Interviewer: The surface this nanobody covers on its target, a DUF7669 domain-containing protein from Bacillales, is made largely of short strands and the loops around them.

The target sequence is MDKKNRTSCRDEMLQVVKQLVKTKGKNEFSAQEVLDEMRSAGTSYKESTIRTHLTSKCCVGTKQHHQTVYDDYARIGHGLYALVHLSDAM

The starting binder is QWQLVESGGGLVQAGGSLRLSCTASGFTISRFNNGWYRQTAGNEREWVAFIGRSGRTIYADSVKGRFTISRDNAKNTVYLQMNSLKPEDTAVYYCATQADIDPGQDSWGQGTPVTVSS

Computed backbone of the complex, before any changes:
Amino acid sequence: MDKKNRTSCRDEMLQVVKQLVKTKGKNEFSAQEVLDEMRSAGTSYKESTIRTHLTSKCCVGTKQHHQTVYDDYARIGHGLYALVHLSDAM
Amino acid sequence: QWQLVESGGGLVQAGGSLRLSCTASGFTISRFNNGWYRQTAGNEREWVAFIGRSGRTIYADSVKGRFTISRDNAKNTVYLQMNSLKPEDTAVYYCATQADIDPGQDSWGQGTPVTVSS
């Protein structure tokens, strides 16, 4: 039952990153910040999975090495990322 | 010889507008994600705007609603339209391109200074 209801890495990460951006008051974050926040939230996903999602699978414009599947994040500097679809909740 | 050349900077009164240009030579700018950055003396370079290979755009919170990034592929040029300028927008503005697969492919322009007077 729990496997069928497990939150995907993508969805877990989006929840964490949205809260991180809110708490910081700034739409800029590092891979290490995402990893730290997911670990604090009790994630079961491995570091390598989280990093691959942030840097490739869910990141705009990374199709040459990894298939971009979702446009959740963009790389805006060395090791620095932003949410593409920032909610206007703040 | 990959080169980016920024232009369009200058002195402008608060509330005014400027359009910055970033023209690439030696490579096709639309093959990469592109961005605008700015830097004041003694501070780290600050991200301003992003345009992806697909045309998706993102802005730093401080410029959202005032600045617009765009790209003209026929001219191999990325633009930053800056409206409602404030004194705190005073900086040297740089464009950059980010390659996905080659660590040495990130390229910076020389910068174009913008001064917004009160």

How do they meet?

Designer: Numbering each chain sequentially, with no antibody scheme, binder Tyr37, Trp47 and Phe50 gather around target Ile76, while binder Asp106 pairs with target Arg75. Every structure and binding effect here comes from computation, with nothing measured.

Interviewer: Would you expect p.Gln98Asn + p.Asp100Arg to loosen the binder's hold?

Designer: Yes, the predicted hold loosens greatly. In CDR3, Gln98 originally grazes target Arg75, and Asp100 the loop around target Thr62. The variant has no reliable placement. Arginine may sit badly near target Lys63, but shortening residue 98 could also matter.

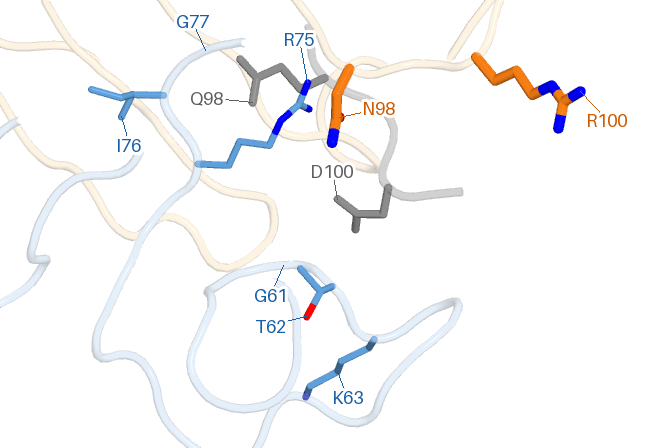
Substitutions p.Gln98Asn + p.Asp100Arg overlaid on the earlier pose near target Thr62, Lys63 and Arg75, with old side chains gray, new ones orange and target residues blue. Throughout, dashed lines are the polar contacts of just the one model drawn; the discussion ignores those that don't recur across predictions.

Interviewer: Does p.Phe50Tyr + p.Gly52Gln + p.Asp100Asn enhance binding?

Designer: No, predicted binding falls sharply, and no clear pose emerges. In CDR2, Phe50 normally rests against target Ala74 and Ile76, while Gly52 makes no lasting contact. Added polarity and bulk may disturb that nonpolar patch, though the CDR3 substitution clouds the cause.

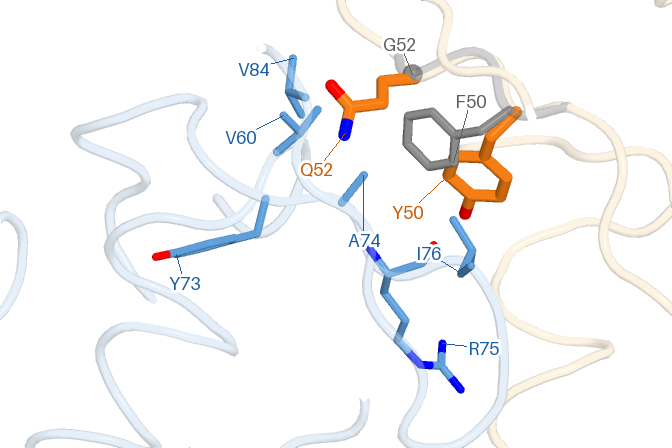
Overlay of p.Phe50Tyr + p.Gly52Gln near target Val60, Ala74 and Ile76.

Interviewer: In the model, does p.Gly52Ile + p.Ile58Val tighten or loosen the complex?

Designer: It loosens the modelled complex. Ile52 gains contact with target Val60, and the shortened CDR2 residue 58 still meets target Val84, but binder Ile101 loses target His65. A local gain may be shifting the fit elsewhere.

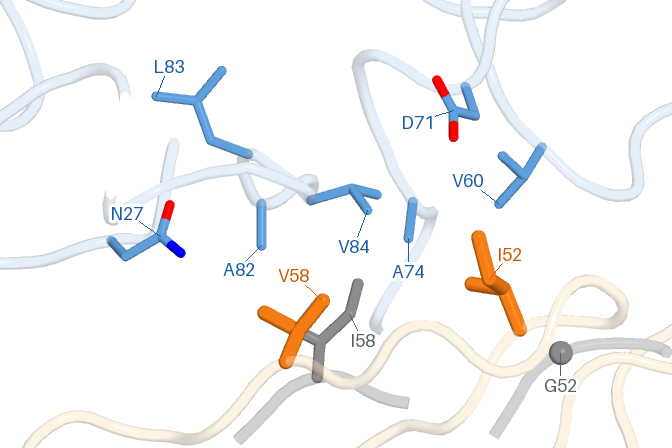
Substitutions p.Gly52Ile + p.Ile58Val with target Val60 and Val84.

Interviewer: What's the binding outcome of p.Asn33Asp + p.Ile101Leu?

Designer: A large predicted reduction, with the binder's position uncertain. Beforehand, CDR1's Asn33 skims target Val60 and Gly61, and CDR3's Ile101 leans on target His65. A charge beside that uncharged stretch may be costly, although leucine's different branching cannot be excluded.

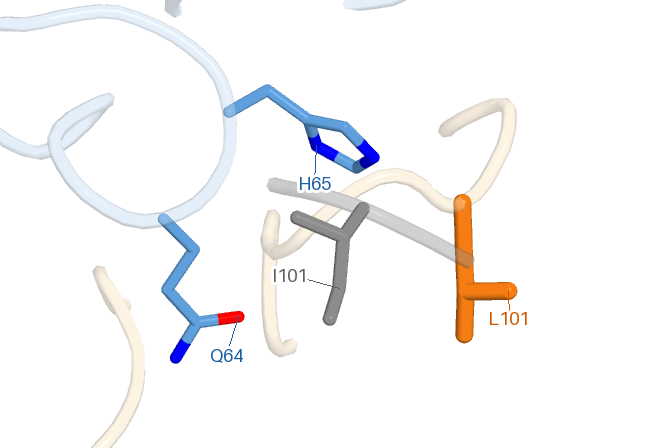
Overlay of p.Ile101Leu near target Gln64 and His65.

Interviewer: What is the expected outcome of p.Gln98Phe + p.Asp106Glu?

Designer: Probably much diminished binding, without a dependable pose. Both original CDR3 residues meet target Arg75, Gln98 lightly and Asp106 through a salt bridge. Glutamate keeps the charge, so its extra length or the new ring may be the trouble.

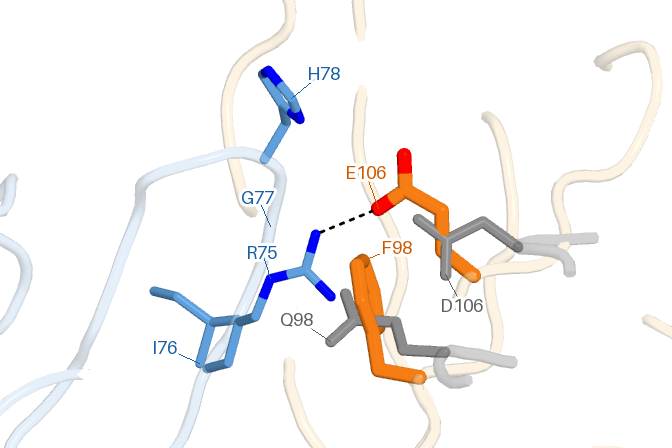
Substitutions p.Gln98Phe + p.Asp106Glu with target Arg75 through His78.

Interviewer: Suppose p.Phe50Met + p.Asp100Arg were present. Would this be a poorer binder?

Designer: Yes, a far poorer one in the model, with its contacts unresolved. A flexible chain replaces the ring against target Ala74 and Ile76, and the charge beside target Thr62 reverses. Either could account for it.

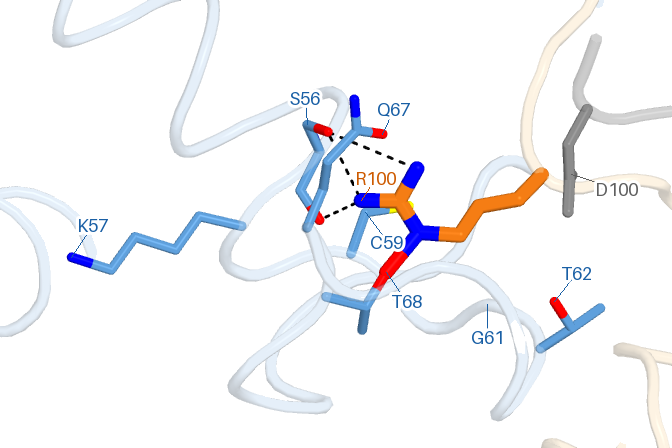
Substitution p.Asp100Arg with target Lys57, Gly61 and Thr62.

Interviewer: Would you expect p.Gln98Asp + p.Asp100Phe to loosen the hold?

Designer: Yes, it is predicted to loosen severely, leaving no trustworthy arrangement. An acid near target Arg75 sounds attractive, but aspartate has less reach than glutamine, and phenylalanine may crowd the target loop that Asp100 only brushes.

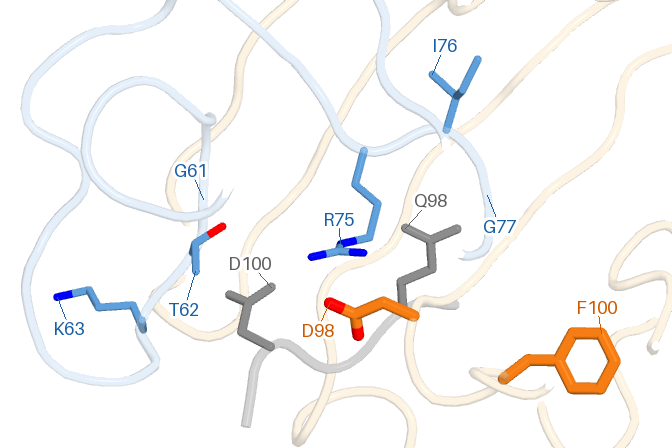
Substitutions p.Gln98Asp + p.Asp100Phe with target Thr62 and Arg75.

Interviewer: Does p.Arg53Ser + p.Asp106Tyr enhance binding?

Designer: No, computed binding drops steeply, and the pose is uncertain. CDR2's Arg53 originally hydrogen-bonds to the backbone of target Gly61, and Asp106 pairs with target Arg75. Serine probably cannot reach as far, and tyrosine lacks the charge.

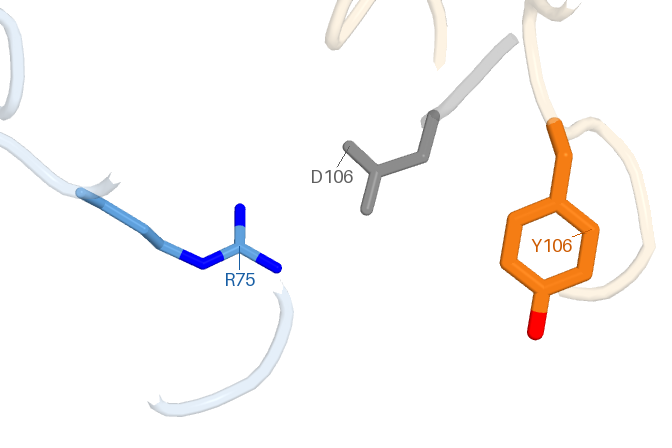
Overlay of p.Asp106Tyr beside target Arg75.

Interviewer: In the model, does p.Arg31Ser + p.Asp100Ser + p.Ile101Asp tighten or loosen the complex?

Designer: It tightens the modelled complex, so this variant replaces the start as the parent sequence. In CDR1, Arg31 has no stable partner, whereas Ser31 brushes target Lys63, which binder Arg53 now also contacts. Removing a positive charge may ease repulsion there. Residue 100 goes from glancing contacts to a backbone hydrogen bond with target Arg75, while residue 101 trades target His65 for faint contacts with Thr55, Thr62 and Arg75. No single substitution can take the credit.

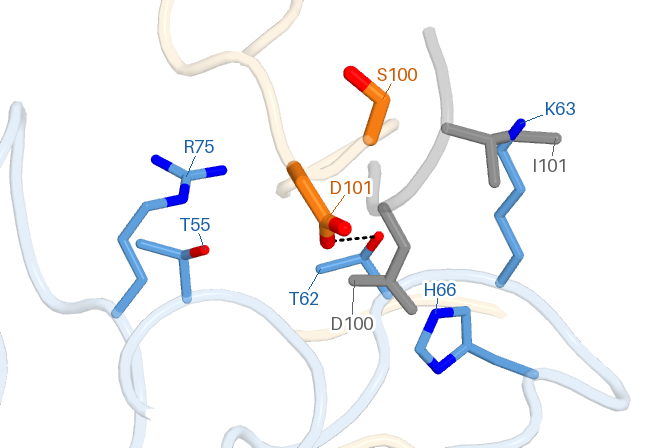
Substitutions p.Asp100Ser + p.Ile101Asp near target Thr55, Thr62 and Arg75, with the old binder laid onto the new pose.

Interviewer: On that parent sequence, what's the outcome of p.Phe50Val + p.Arg56Ser?

Designer: A large reduction in predicted binding, with no settled placement. Phe50 covers target Ala74, while Arg56 lies against target Val84 and hydrogen-bonds to His85. Shrinking both CDR2 side chains plausibly leaves that surface poorly covered.

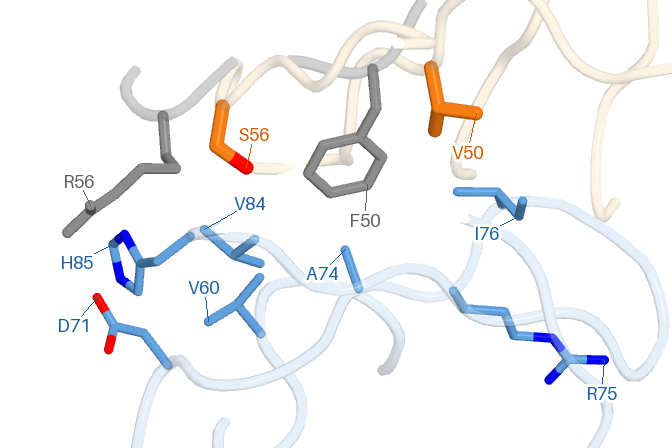
Substitutions p.Phe50Val + p.Arg56Ser with target Ala74, Val84 and His85.

Interviewer: What is the expected outcome of p.Ser31Tyr + p.Phe32Arg + p.Asp101Ser?

Designer: Probably diminished binding. Ser101 gains a backbone hydrogen bond to target Arg75, but CDR1 residues 31 and 32 lose their light touches on target Lys63 and Thr62, and binder Arg53 loses its packing against both. Those losses seem to outweigh the gain.

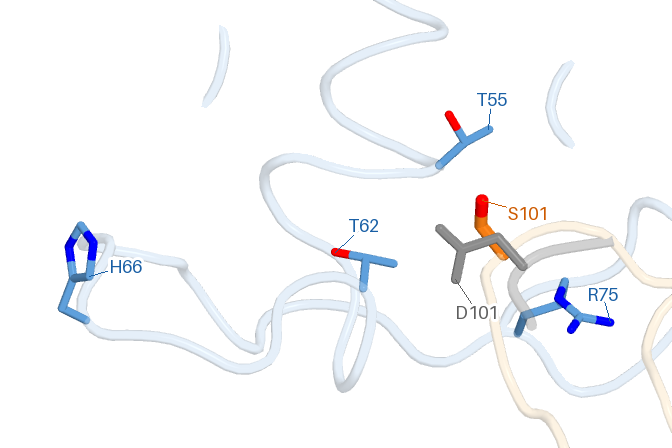
Substitution p.Asp101Ser with target Thr55, Thr62 and Arg75.

Interviewer: Suppose p.Ser31Asp + p.Asp101Ile were present. Would the binder be poorer?

Designer: No, it is predicted to be better, and it becomes the parent sequence. Where serine only brushes target Lys63, Asp31 nestles against it, forming a salt bridge and a hydrogen bond between backbones. Restored Ile101 regains target His65 and bonds through its backbone to target Arg75. Charge pairing and nonpolar packing may both contribute.

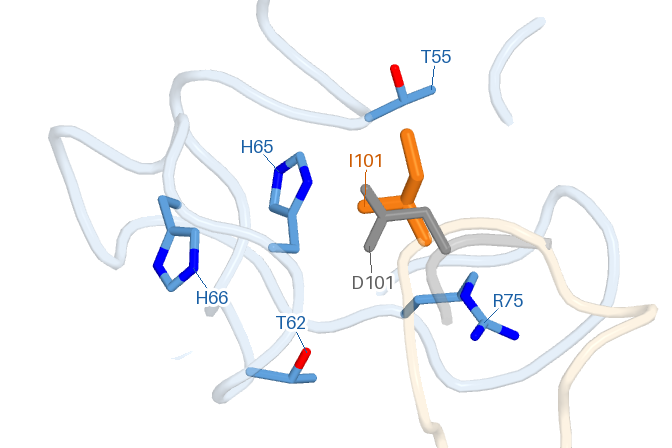
Substitution p.Asp101Ile with target His65 and Arg75.

Interviewer: Would you expect p.Ile58Gln + p.Asp106Glu to loosen the hold?

Designer: Yes, the modelled hold is far looser, and no pose is convincing. A polar amide replaces the hydrocarbon against target Val84, and the acid paired with target Arg75 lengthens. Glu106 again accompanies a loss, but neither round isolates it.

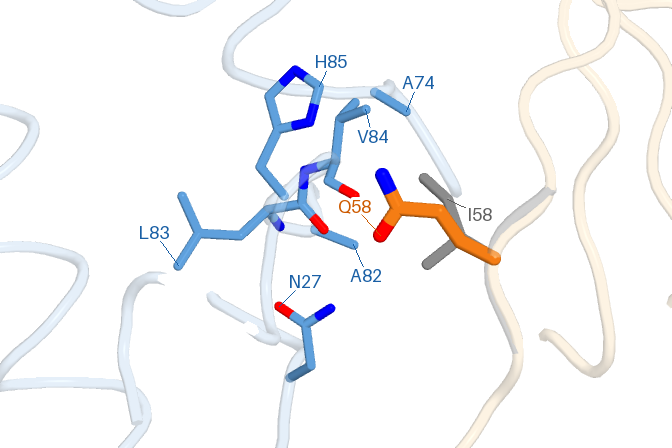
Overlay of p.Ile58Gln near target Ala82 and Val84.

Interviewer: Does p.Asn33His + p.Ser100Arg enhance binding?

Designer: No, it greatly reduces predicted binding, leaving the new contacts unknown. In the parent sequence, Asn33 hydrogen-bonds to the backbone of target Gly61, and Ser100's backbone to target Arg75. Larger residues may not fit, and arginine brings positive charge to an already basic area.

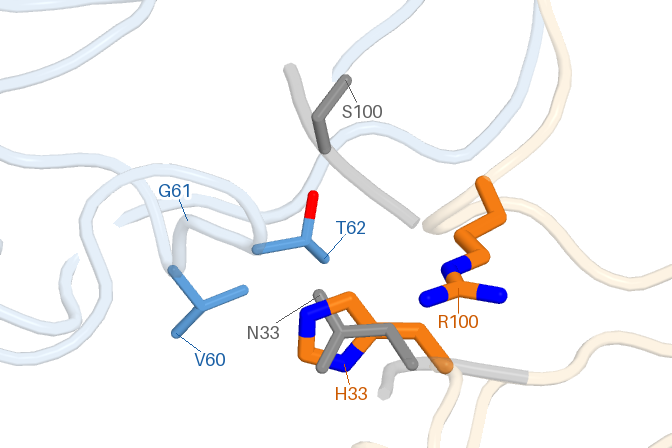
Substitutions p.Asn33His + p.Ser100Arg with target Val60, Gly61 and Thr62.

Interviewer: In the model, does p.Ala99Thr + p.Pro103Gln tighten or loosen the complex?

Designer: The modelled complex loosens considerably. Ala99's backbone bonds to target Thr62, and Pro103 sits against target Arg75 and His78; neither replacement keeps a steady contact. Binder Ser100 also loses its bond, and Asn33 switches from target Gly61 to Val60. Small alanine and rigid proline may help shape CDR3.

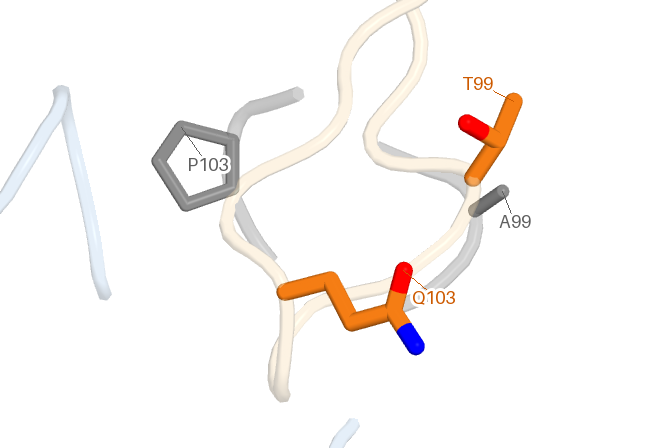
Substitutions p.Ala99Thr + p.Pro103Gln, with the old binder laid onto the new pose.

Interviewer: What's the binding outcome of p.Ile101Ala + p.Asp106Tyr?

Designer: A large predicted reduction, with no secure placement. Alanine probably lacks isoleucine's reach toward target His65, and uncharged tyrosine cannot replace the salt bridge to target Arg75. Either loss could be responsible.

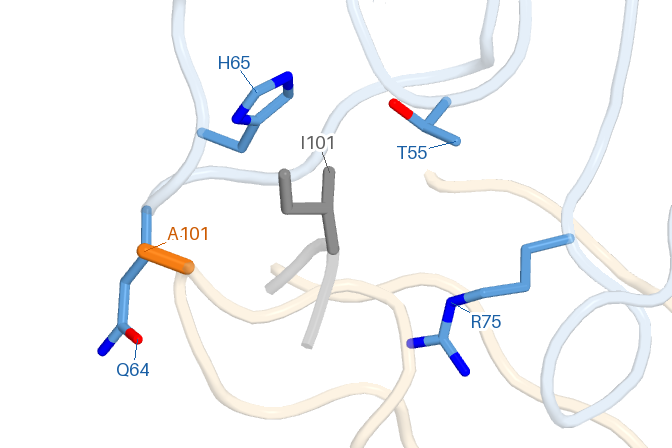
Overlay of p.Ile101Ala near target His65 and Arg75.

Interviewer: What is the expected outcome of p.Ile29Ala + p.Ile101Leu?

Designer: Binding is predicted to improve, and both enter the parent sequence. Leu101 keeps isoleucine's contacts with target His65 and Arg75 and adds Cys59, although binder Ser100 loses its backbone bond. CDR1 residue 29 has no regular contact before or after, so contacts cannot explain any part it plays. Leucine's earlier poor showing may reflect the accompanying Asp33 or the different background.

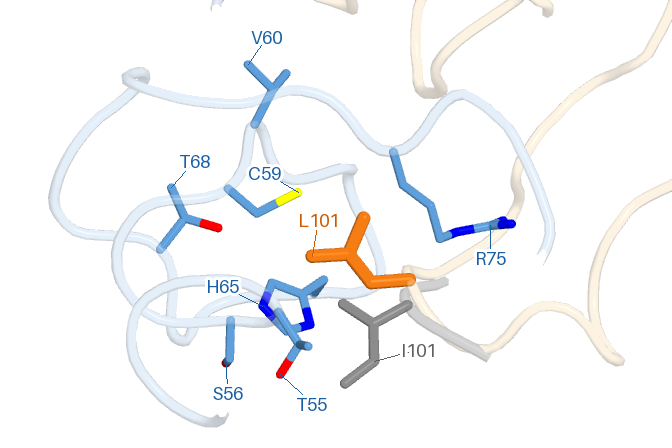
Substitution p.Ile101Leu with target Cys59, His65 and Arg75.

Interviewer: Suppose p.Ser100Gln + p.Leu101Phe were present. Would the binder be poorer?

Designer: Yes, far poorer by prediction. Gln100 loses serine's light contacts, and Phe101 leaves target Cys59 and His65 for Arg75 through Gly77. Binder Phe50 gains target Ile76, but binder Phe32, Asp61 and Gln98 each lose an interaction. The added bulk seems to displace CDR3.

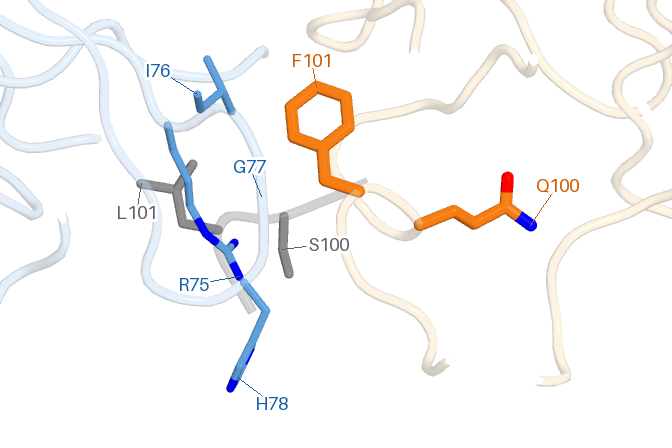
Substitutions p.Ser100Gln + p.Leu101Phe near target Arg75 through His78, with the old binder laid onto the new pose.

Interviewer: Which design ranks best overall?

Designer: The one carrying p.Ile29Ala + p.Arg31Asp + p.Asp100Ser + p.Ile101Leu, predicted to bind far better than the start, with a confidently modelled interface.

Its sequence is QWQLVESGGGLVQAGGSLRLSCTASGFTASDFNNGWYRQTAGNEREWVAFIGRSGRTIYADSVKGRFTISRDNAKNTVYLQMNSLKPEDTAVYYCATQASLDPGQDSWGQGTPVTVSS

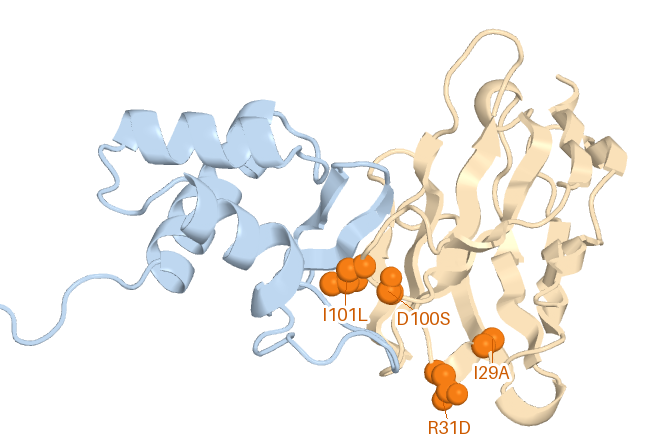
The whole final complex, target pale blue and binder pale orange, with side chains that differ from the start as orange spheres.

Interviewer: What does this target want from a binder?

Designer: The predictions favor aromatic and nonpolar cover over and beside its strands: binder Tyr37 and Trp47 on target Ile76, Phe50 on target Ala74, and Ile58 on target Val84. They favor acids facing its basic residues, binder Asp31 at target Lys63 and Asp106 at target Arg75. Along the target loop from Cys59 to His65, they favor the binder's compact Asn33, Ala99 and Ser100 and aliphatic Leu101, with Pro103 against target His78.

They disfavor variants with bulky residues at binder position 100, an aromatic ring at 101, or replacements for Asn33, Phe50, Gln98 or Asp106. Because those substitutions always come in combinations, each individual preference remains an inference.